Engineer: This site on the bacterial endoribonuclease YoeB mixes greasy side chains with charged ones, across both helices and strands. How does a nanobody cover the nonpolar parts without stranding polar groups away from water?

The target sequence is: MGFRLVFSKQALKDARKLEQASLDRKAKKLLKILSENPFQNPPPYETLVGDLTGKYSRRINIHHRLVYKVLEEESTVIVFRMWTHYE

The starting nanobody is: QVQLVESGGGLVQAGGSLRLSCAASGFTVSDNVVGWYRQAPGKQRELVAAIALFALTYYADFVKGRFTISRGNAKNTVYLQMNSLSVEDTAVYYCATLLPPRDLSGYFDYWGQGTQVTVSS

Analyst: We can compare mutants one at a time with the working design, meaning the best so far. All structures and outcomes here are predictions from a model, untested by experiment. Numbering is sequential along each chain, with no antibody scheme.

Engineer: What does N32Q do in the binder's CDR1?

Analyst: It ranks far better and becomes the working design. Asn32 only grazes the target's Leu12, whereas Gln32 lies against the target's Phe7 and hydrogen-bonds to its backbone. The extra methylene probably lets the amide reach that strand. The gain comes despite losing the binder's Asp31 salt bridge to target Arg16, its Val33 contact with Phe7 and its Tyr107 hydrogen bond to target Arg4.

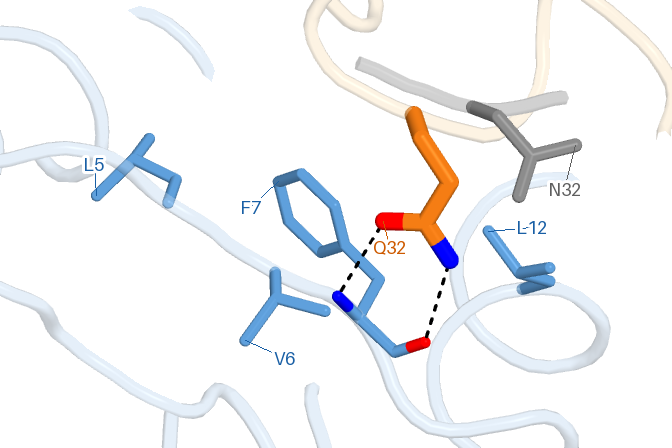
N32Q beside target Leu5, Val6, Phe7 and Leu12, with the old side chain gray, the new one orange and target residues blue. These views use one predicted model apiece and draw its polar contacts as dashes; only those that persist from model to model count as bonds in the text.

Engineer: And P100Y, in CDR3?

Analyst: That mutant ranks far worse. Pro100 rests on the target's Val6, and tyrosine also reaches its Ser8 and Ile78. The binder's Tyr107 gains hydrogen bonds, but its Gln32 and Leu104 lose their packing against target Phe7 and Ser8, respectively. The large ring may displace its neighbours, or the loop may need proline's stiffness.

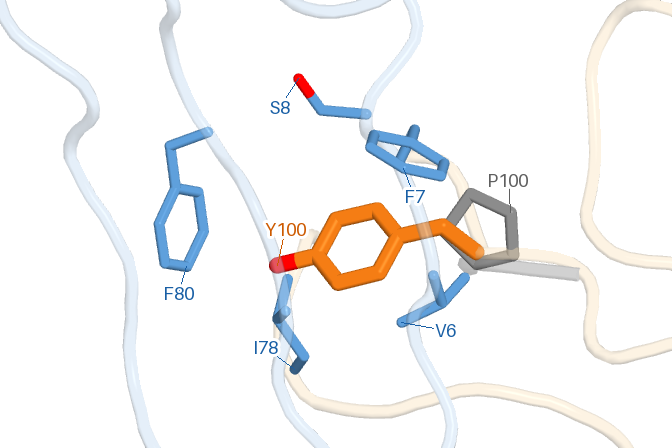
P100Y near target Val6, Ser8 and Ile78.

Engineer: What about D31I, F54K and L99F together, one in each CDR?

Analyst: The predicted effect is strongly negative, and the mutant cannot be placed reliably on the target. In the working design, Asp31 touches target Leu12, Leu99 skims target Val6, and Phe54 sits among helical target residues including Ala15, Leu18, Ala27 and Leu31. Burying a lysine charge there is a plausible cost, though the edits cannot be separated.

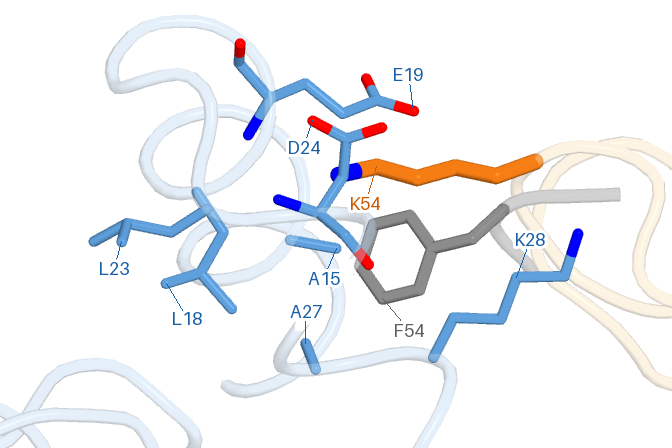
F54K laid onto the earlier design's pose, among target Ala15, Leu18, Glu19, Ala27 and Lys28.

Engineer: How does L56G fare with G106E?

Analyst: It ranks far worse, again without a trustworthy bound structure. Leu56 in CDR2 normally lies against the target's Lys28, Leu31 and Lys32, and glycine has no side chain to offer them. Gly106 in CDR3 is at the edge of target Leu71 and Ile78, where glutamate would bring bulk and charge. Either edit could be responsible.

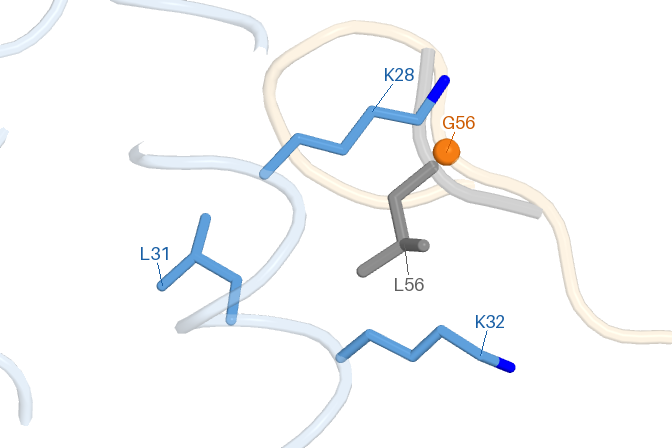
L56G laid onto the earlier design's pose, beside target Lys28, Leu31 and Lys32.

Engineer: What happens with an aromatic ring in CDR1, Q32Y?

Analyst: The predicted effect is large and negative. Tyr32 meets the target's Leu12 but gives up glutamine's packing and backbone hydrogen bond at Phe7. A hydrogen bond gained between binder Tyr107 and target Glu74 does not compensate. Tyrosine's hydroxyl presumably cannot sit where the amide does.

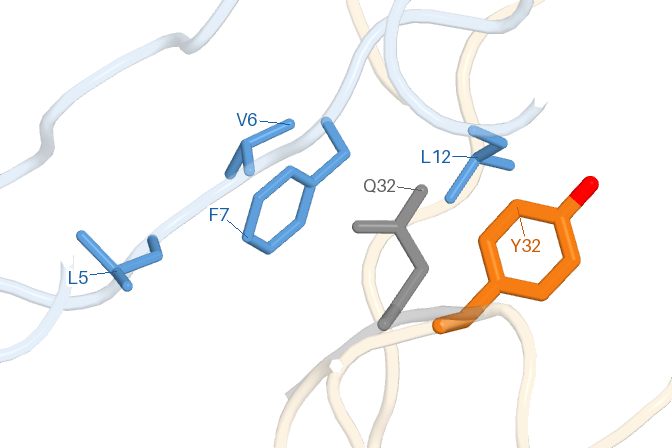
Q32Y near target Phe7 and Leu12.

Engineer: And L53Y with Y58L, both in CDR2?

Analyst: The ranking is about level, so the working design stays. Position 53 trades the target's Phe7 and Leu12 for Ala15. Tyr58 lies against target Met1 and hydrogen-bonds to its backbone, while Leu58 only brushes the target's Lys32 and Ser35. Binder Tyr37 gains a hydrogen bond to target Arg4, and binder Phe54 loses its backbone bond to target Lys28. Gains and losses may cancel.

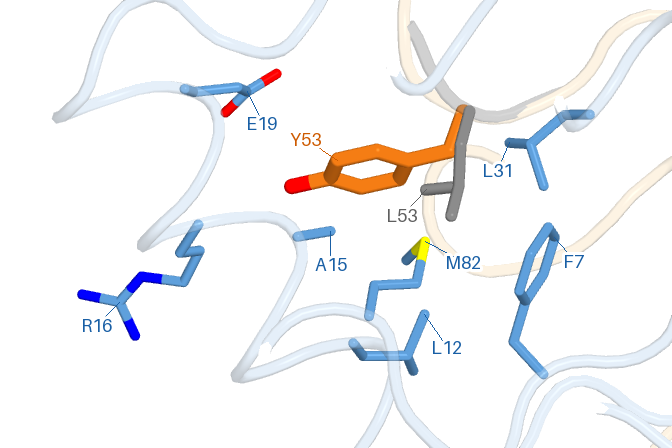
L53Y among target Phe7, Leu12, Ala15 and Arg16.

Engineer: What if Y58N is paired with Y107P?

Analyst: This pair ranks far worse. Asn58 also lets go of target Met1. In CDR3, Tyr107 covers the target's Leu71, Glu74 and Thr76, but proline keeps only Leu71, and binder Leu104 comes off target Ser8 and Phe80. Since the previous mutant tolerates losing Tyr58, I suspect proline distorts CDR3, although neither edit is isolated.

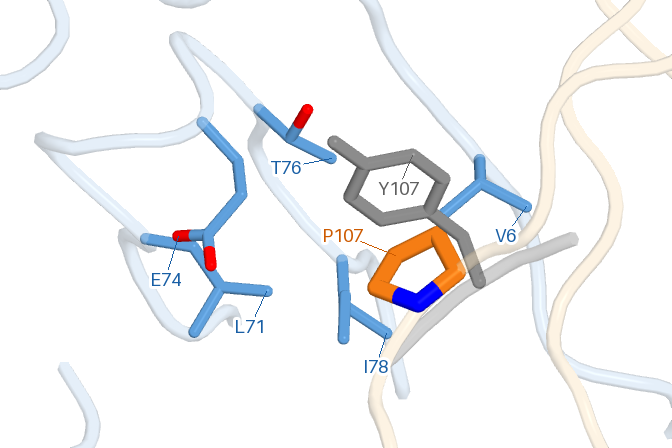
Y107P beside target Leu71, Glu74 and Thr76.

Engineer: How about Q32L?

Analyst: It ranks far worse. Leucine is close to glutamine in size, but its side chain cannot hydrogen-bond to the target's Phe7 backbone, and it finds no lasting contact. Some starting interactions return, including the salt bridge from binder Asp31 to target Arg16, without making up the loss. Taken with asparagine and tyrosine, this suggests that position 32 needs a polar group at a particular reach.

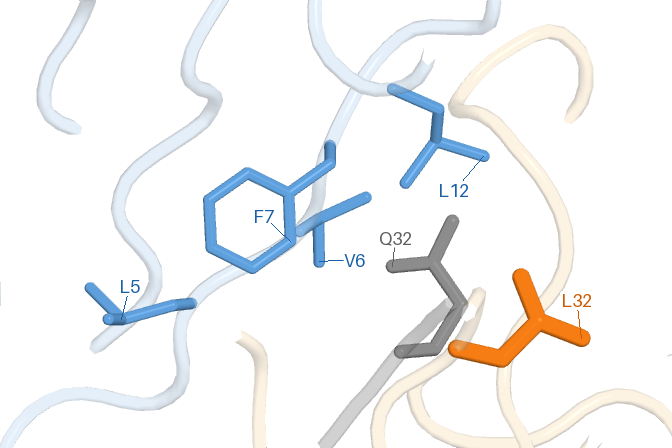
Q32L near target Leu5, Val6, Phe7 and Leu12.

Engineer: What do L56W and L98I do together?

Analyst: Their predicted effect is strongly negative. Trp56 keeps leucine's partners and adds the target's Leu5 and Ser35, while Ile98 in CDR3 still meets target Arg4 and Val6. The contacts do not explain the drop, and touching more residues evidently guarantees nothing.

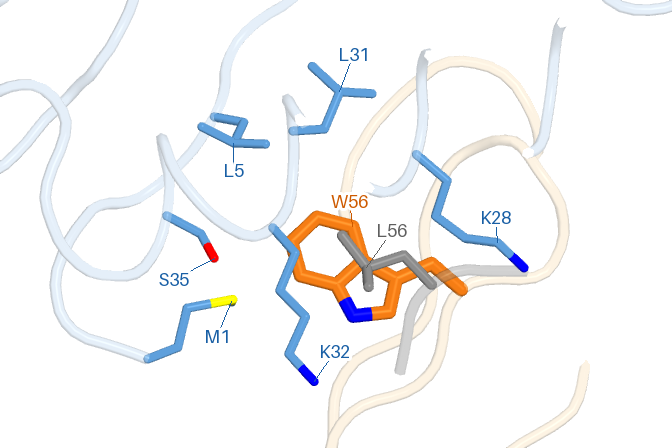
L56W among target Leu5, Lys28, Leu31, Lys32 and Ser35.

Engineer: And A55E in CDR2 with P101T in CDR3?

Analyst: That ranks better, and both edits enter the working design. Position 55 only skims target Lys28 before and after, and position 101 has no persistent target contact either way. Binder Tyr107 gains packing against target Val6. Glutamate might be drawn to the lysine, or replacing proline might let CDR3 settle differently, but the contacts cannot decide.

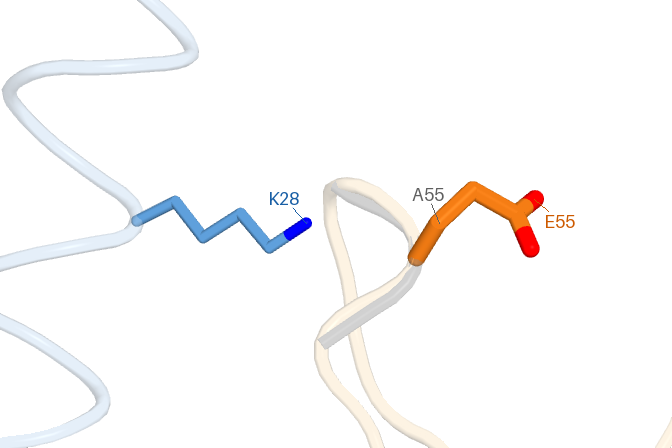
A55E beside target Lys28.

Engineer: How does the combination of A52S, Y58F and L98F compare?

Analyst: It ranks worse. Ser52 in CDR2 makes faint contact with target Leu5 and Phe7, where alanine has nothing steady, and Phe58 keeps target Met1 while adding Ser35. Phe98 retains target Arg4 but loses Val6. The binder also loses its Asp109 salt bridge to Arg4 and its Phe54 contact with target Met82. A ring at 98 may crowd the arginine, though the other edits could contribute.

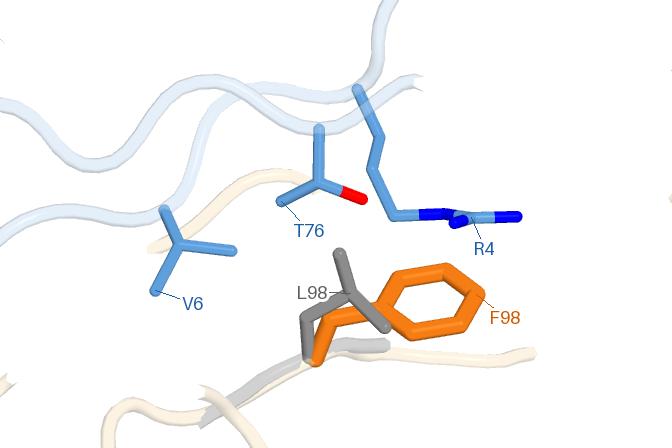
L98F near target Arg4, Val6 and Thr76.

Engineer: What about V33L, E55A and L99I?

Analyst: The predicted effect is positive, making this the working design. In CDR1, Val33 touches target Leu5, whereas the longer Leu33 reaches target Met1, which binder Ala50 now contacts too. That may form a small hydrophobic cluster around the methionine. Positions 55 and 99 remain marginal, near target Lys28 and Val6 respectively. No edit earns the credit alone, but Glu55 appears dispensable here.

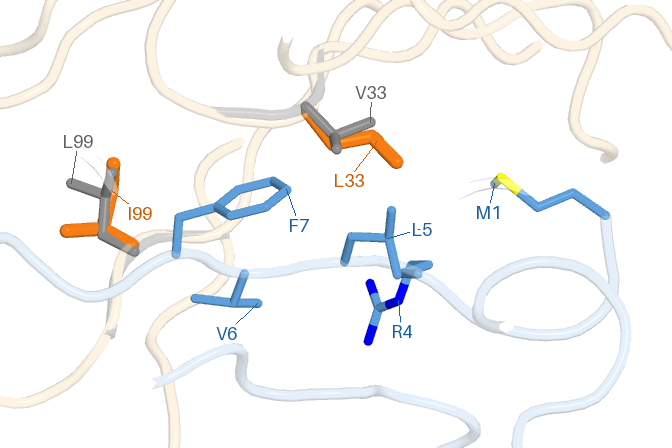
V33L and L99I with target Met1, Arg4, Leu5, Val6 and Phe7.

Engineer: And A55S on its own?

Analyst: The ranking is essentially unchanged, and Ala55 stays. Serine, like alanine, hardly reaches target Lys28, so its hydroxyl probably has little to gain or disturb.

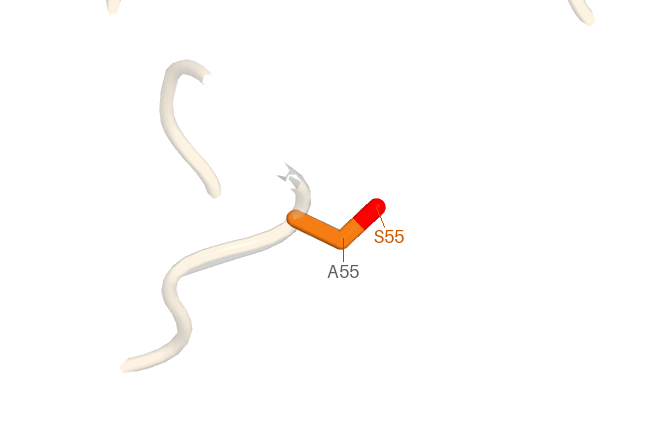
A55S, with no target residue close enough to be drawn.

Engineer: What comes of F54H with L104F?

Analyst: The mutant ranks far worse, and its placement is too uncertain to read new contacts. Histidine is smaller and more polar than Phe54, which may suit the pocket among the target's helices poorly. Leu104 in CDR3 normally rests against target Ser8 and Phe80, with a backbone hydrogen bond to target Lys69, and a bulkier ring could upset that fit.

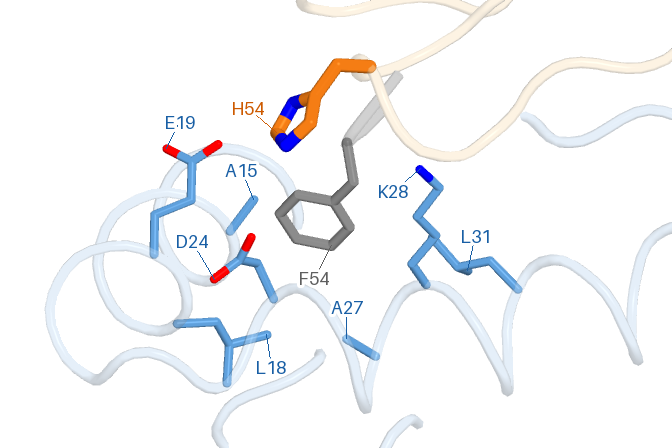
F54H laid onto the earlier design's pose, among target Ala15, Leu18, Ala27 and Leu31.

Engineer: How does L56Y rank?

Analyst: About the same, so Leu56 is kept. Tyrosine preserves the contacts with target Lys28, Leu31 and Lys32 and adds packing and a hydrogen bond at Ser35, while binder Leu33 picks up target Leu5. The new bond may merely replace one to water. A ring is tolerated here, so aromaticity alone is unlikely to explain the earlier tryptophan mutant.

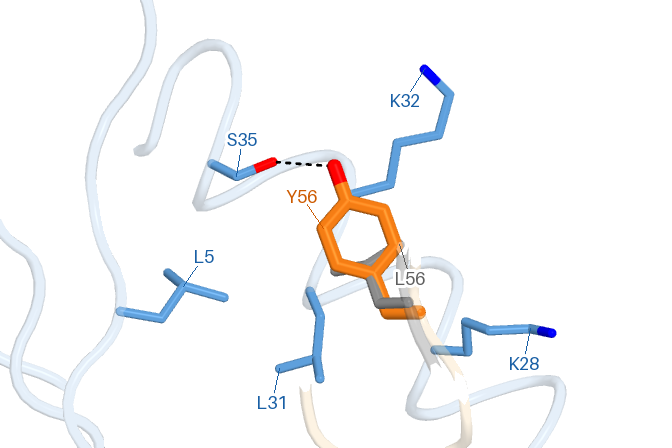
L56Y beside target Lys28, Leu31, Lys32 and Ser35.

Engineer: And A50M with F54I, both in CDR2?

Analyst: Together they have a large negative predicted effect. Met50 loses alanine's contact with target Met1, and binder Leu33 loses it too. Ile54 keeps the backbone hydrogen bond to target Lys28 and still touches Lys28 and Leu31, but leaves the rest of the pocket. Being hydrophobic may not suffice without phenylalanine's reach, though both patches suffer at once.

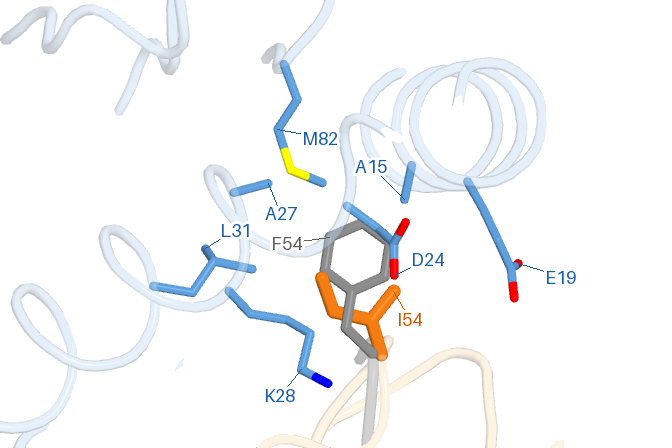
F54I among target Ala15, Ala27, Lys28, Leu31 and Met82.

Engineer: What about F54Y with L56Q?

Analyst: That ranks far worse as well. Tyr54 has only glancing contact with target Lys28 and Leu31, and Gln56 leaves leucine's patch to graze target Ser35. The binder also loses its Tyr58 hydrogen bond to the target's Met1 backbone and its Tyr107 contact with target Val6. Added polarity at either position may keep CDR2 from seating.

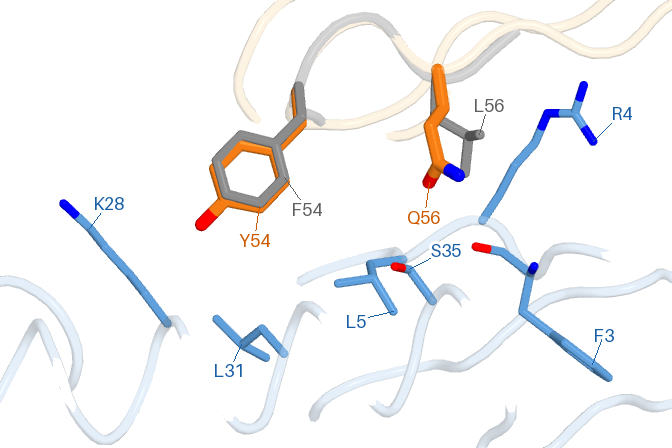
F54Y and L56Q, with the old binder laid onto the new pose, near target Leu5, Lys28, Leu31 and Ser35.

Engineer: Which design is best overall?

Analyst: The one carrying N32Q, V33L, L99I and P101T, with position 55 back at alanine. It ranks far better than the start, and its interface is predicted with confidence.

Its sequence is: QVQLVESGGGLVQAGGSLRLSCAASGFTVSDQLVGWYRQAPGKQRELVAAIALFALTYYADFVKGRFTISRGNAKNTVYLQMNSLSVEDTAVYYCATLIPTRDLSGYFDYWGQGTQVTVSS

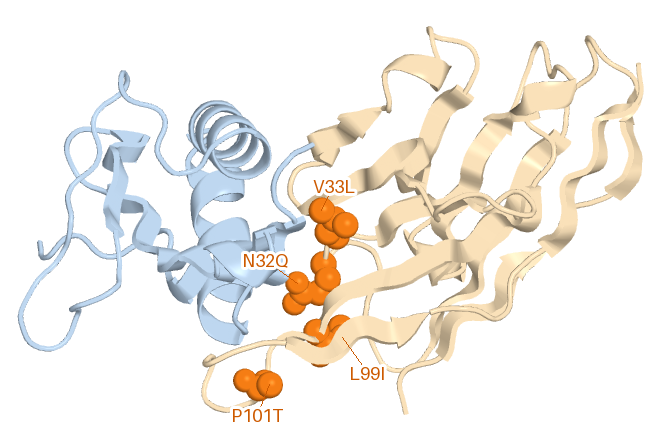
The whole final complex, with the target pale blue, the binder pale orange and side chains that differ from the start as orange spheres.

Engineer: So what does this target want from a binder?

Analyst: The predictions favor glutamine at binder position 32, bonding to the target's Phe7 backbone, and this is the preference best supported by single edits. On the target's helices, they favor phenylalanine at binder position 54 to fill the pocket, and leucine or tyrosine at 56 beside it. Around target Met1, the favored binder gathers Leu33, framework Leu47, Ala50 and Tyr58.

Across the target's strands, the binder's Leu98, Pro100 and Leu104 supply compact nonpolar surfaces. Its Tyr107 combines packing with hydrogen bonds to target Arg4 and Glu74, and its Asp109 pairs with that arginine. Binder position 55 looks permissive.

The predictions argue against asparagine, leucine or tyrosine at 32 and tyrosine at 100. With less certainty, because those edits come in combinations, they also disfavor replacing Phe54, putting glycine, glutamine or tryptophan at 56, adding bulk at 50, 98 or 104, and placing proline at 107.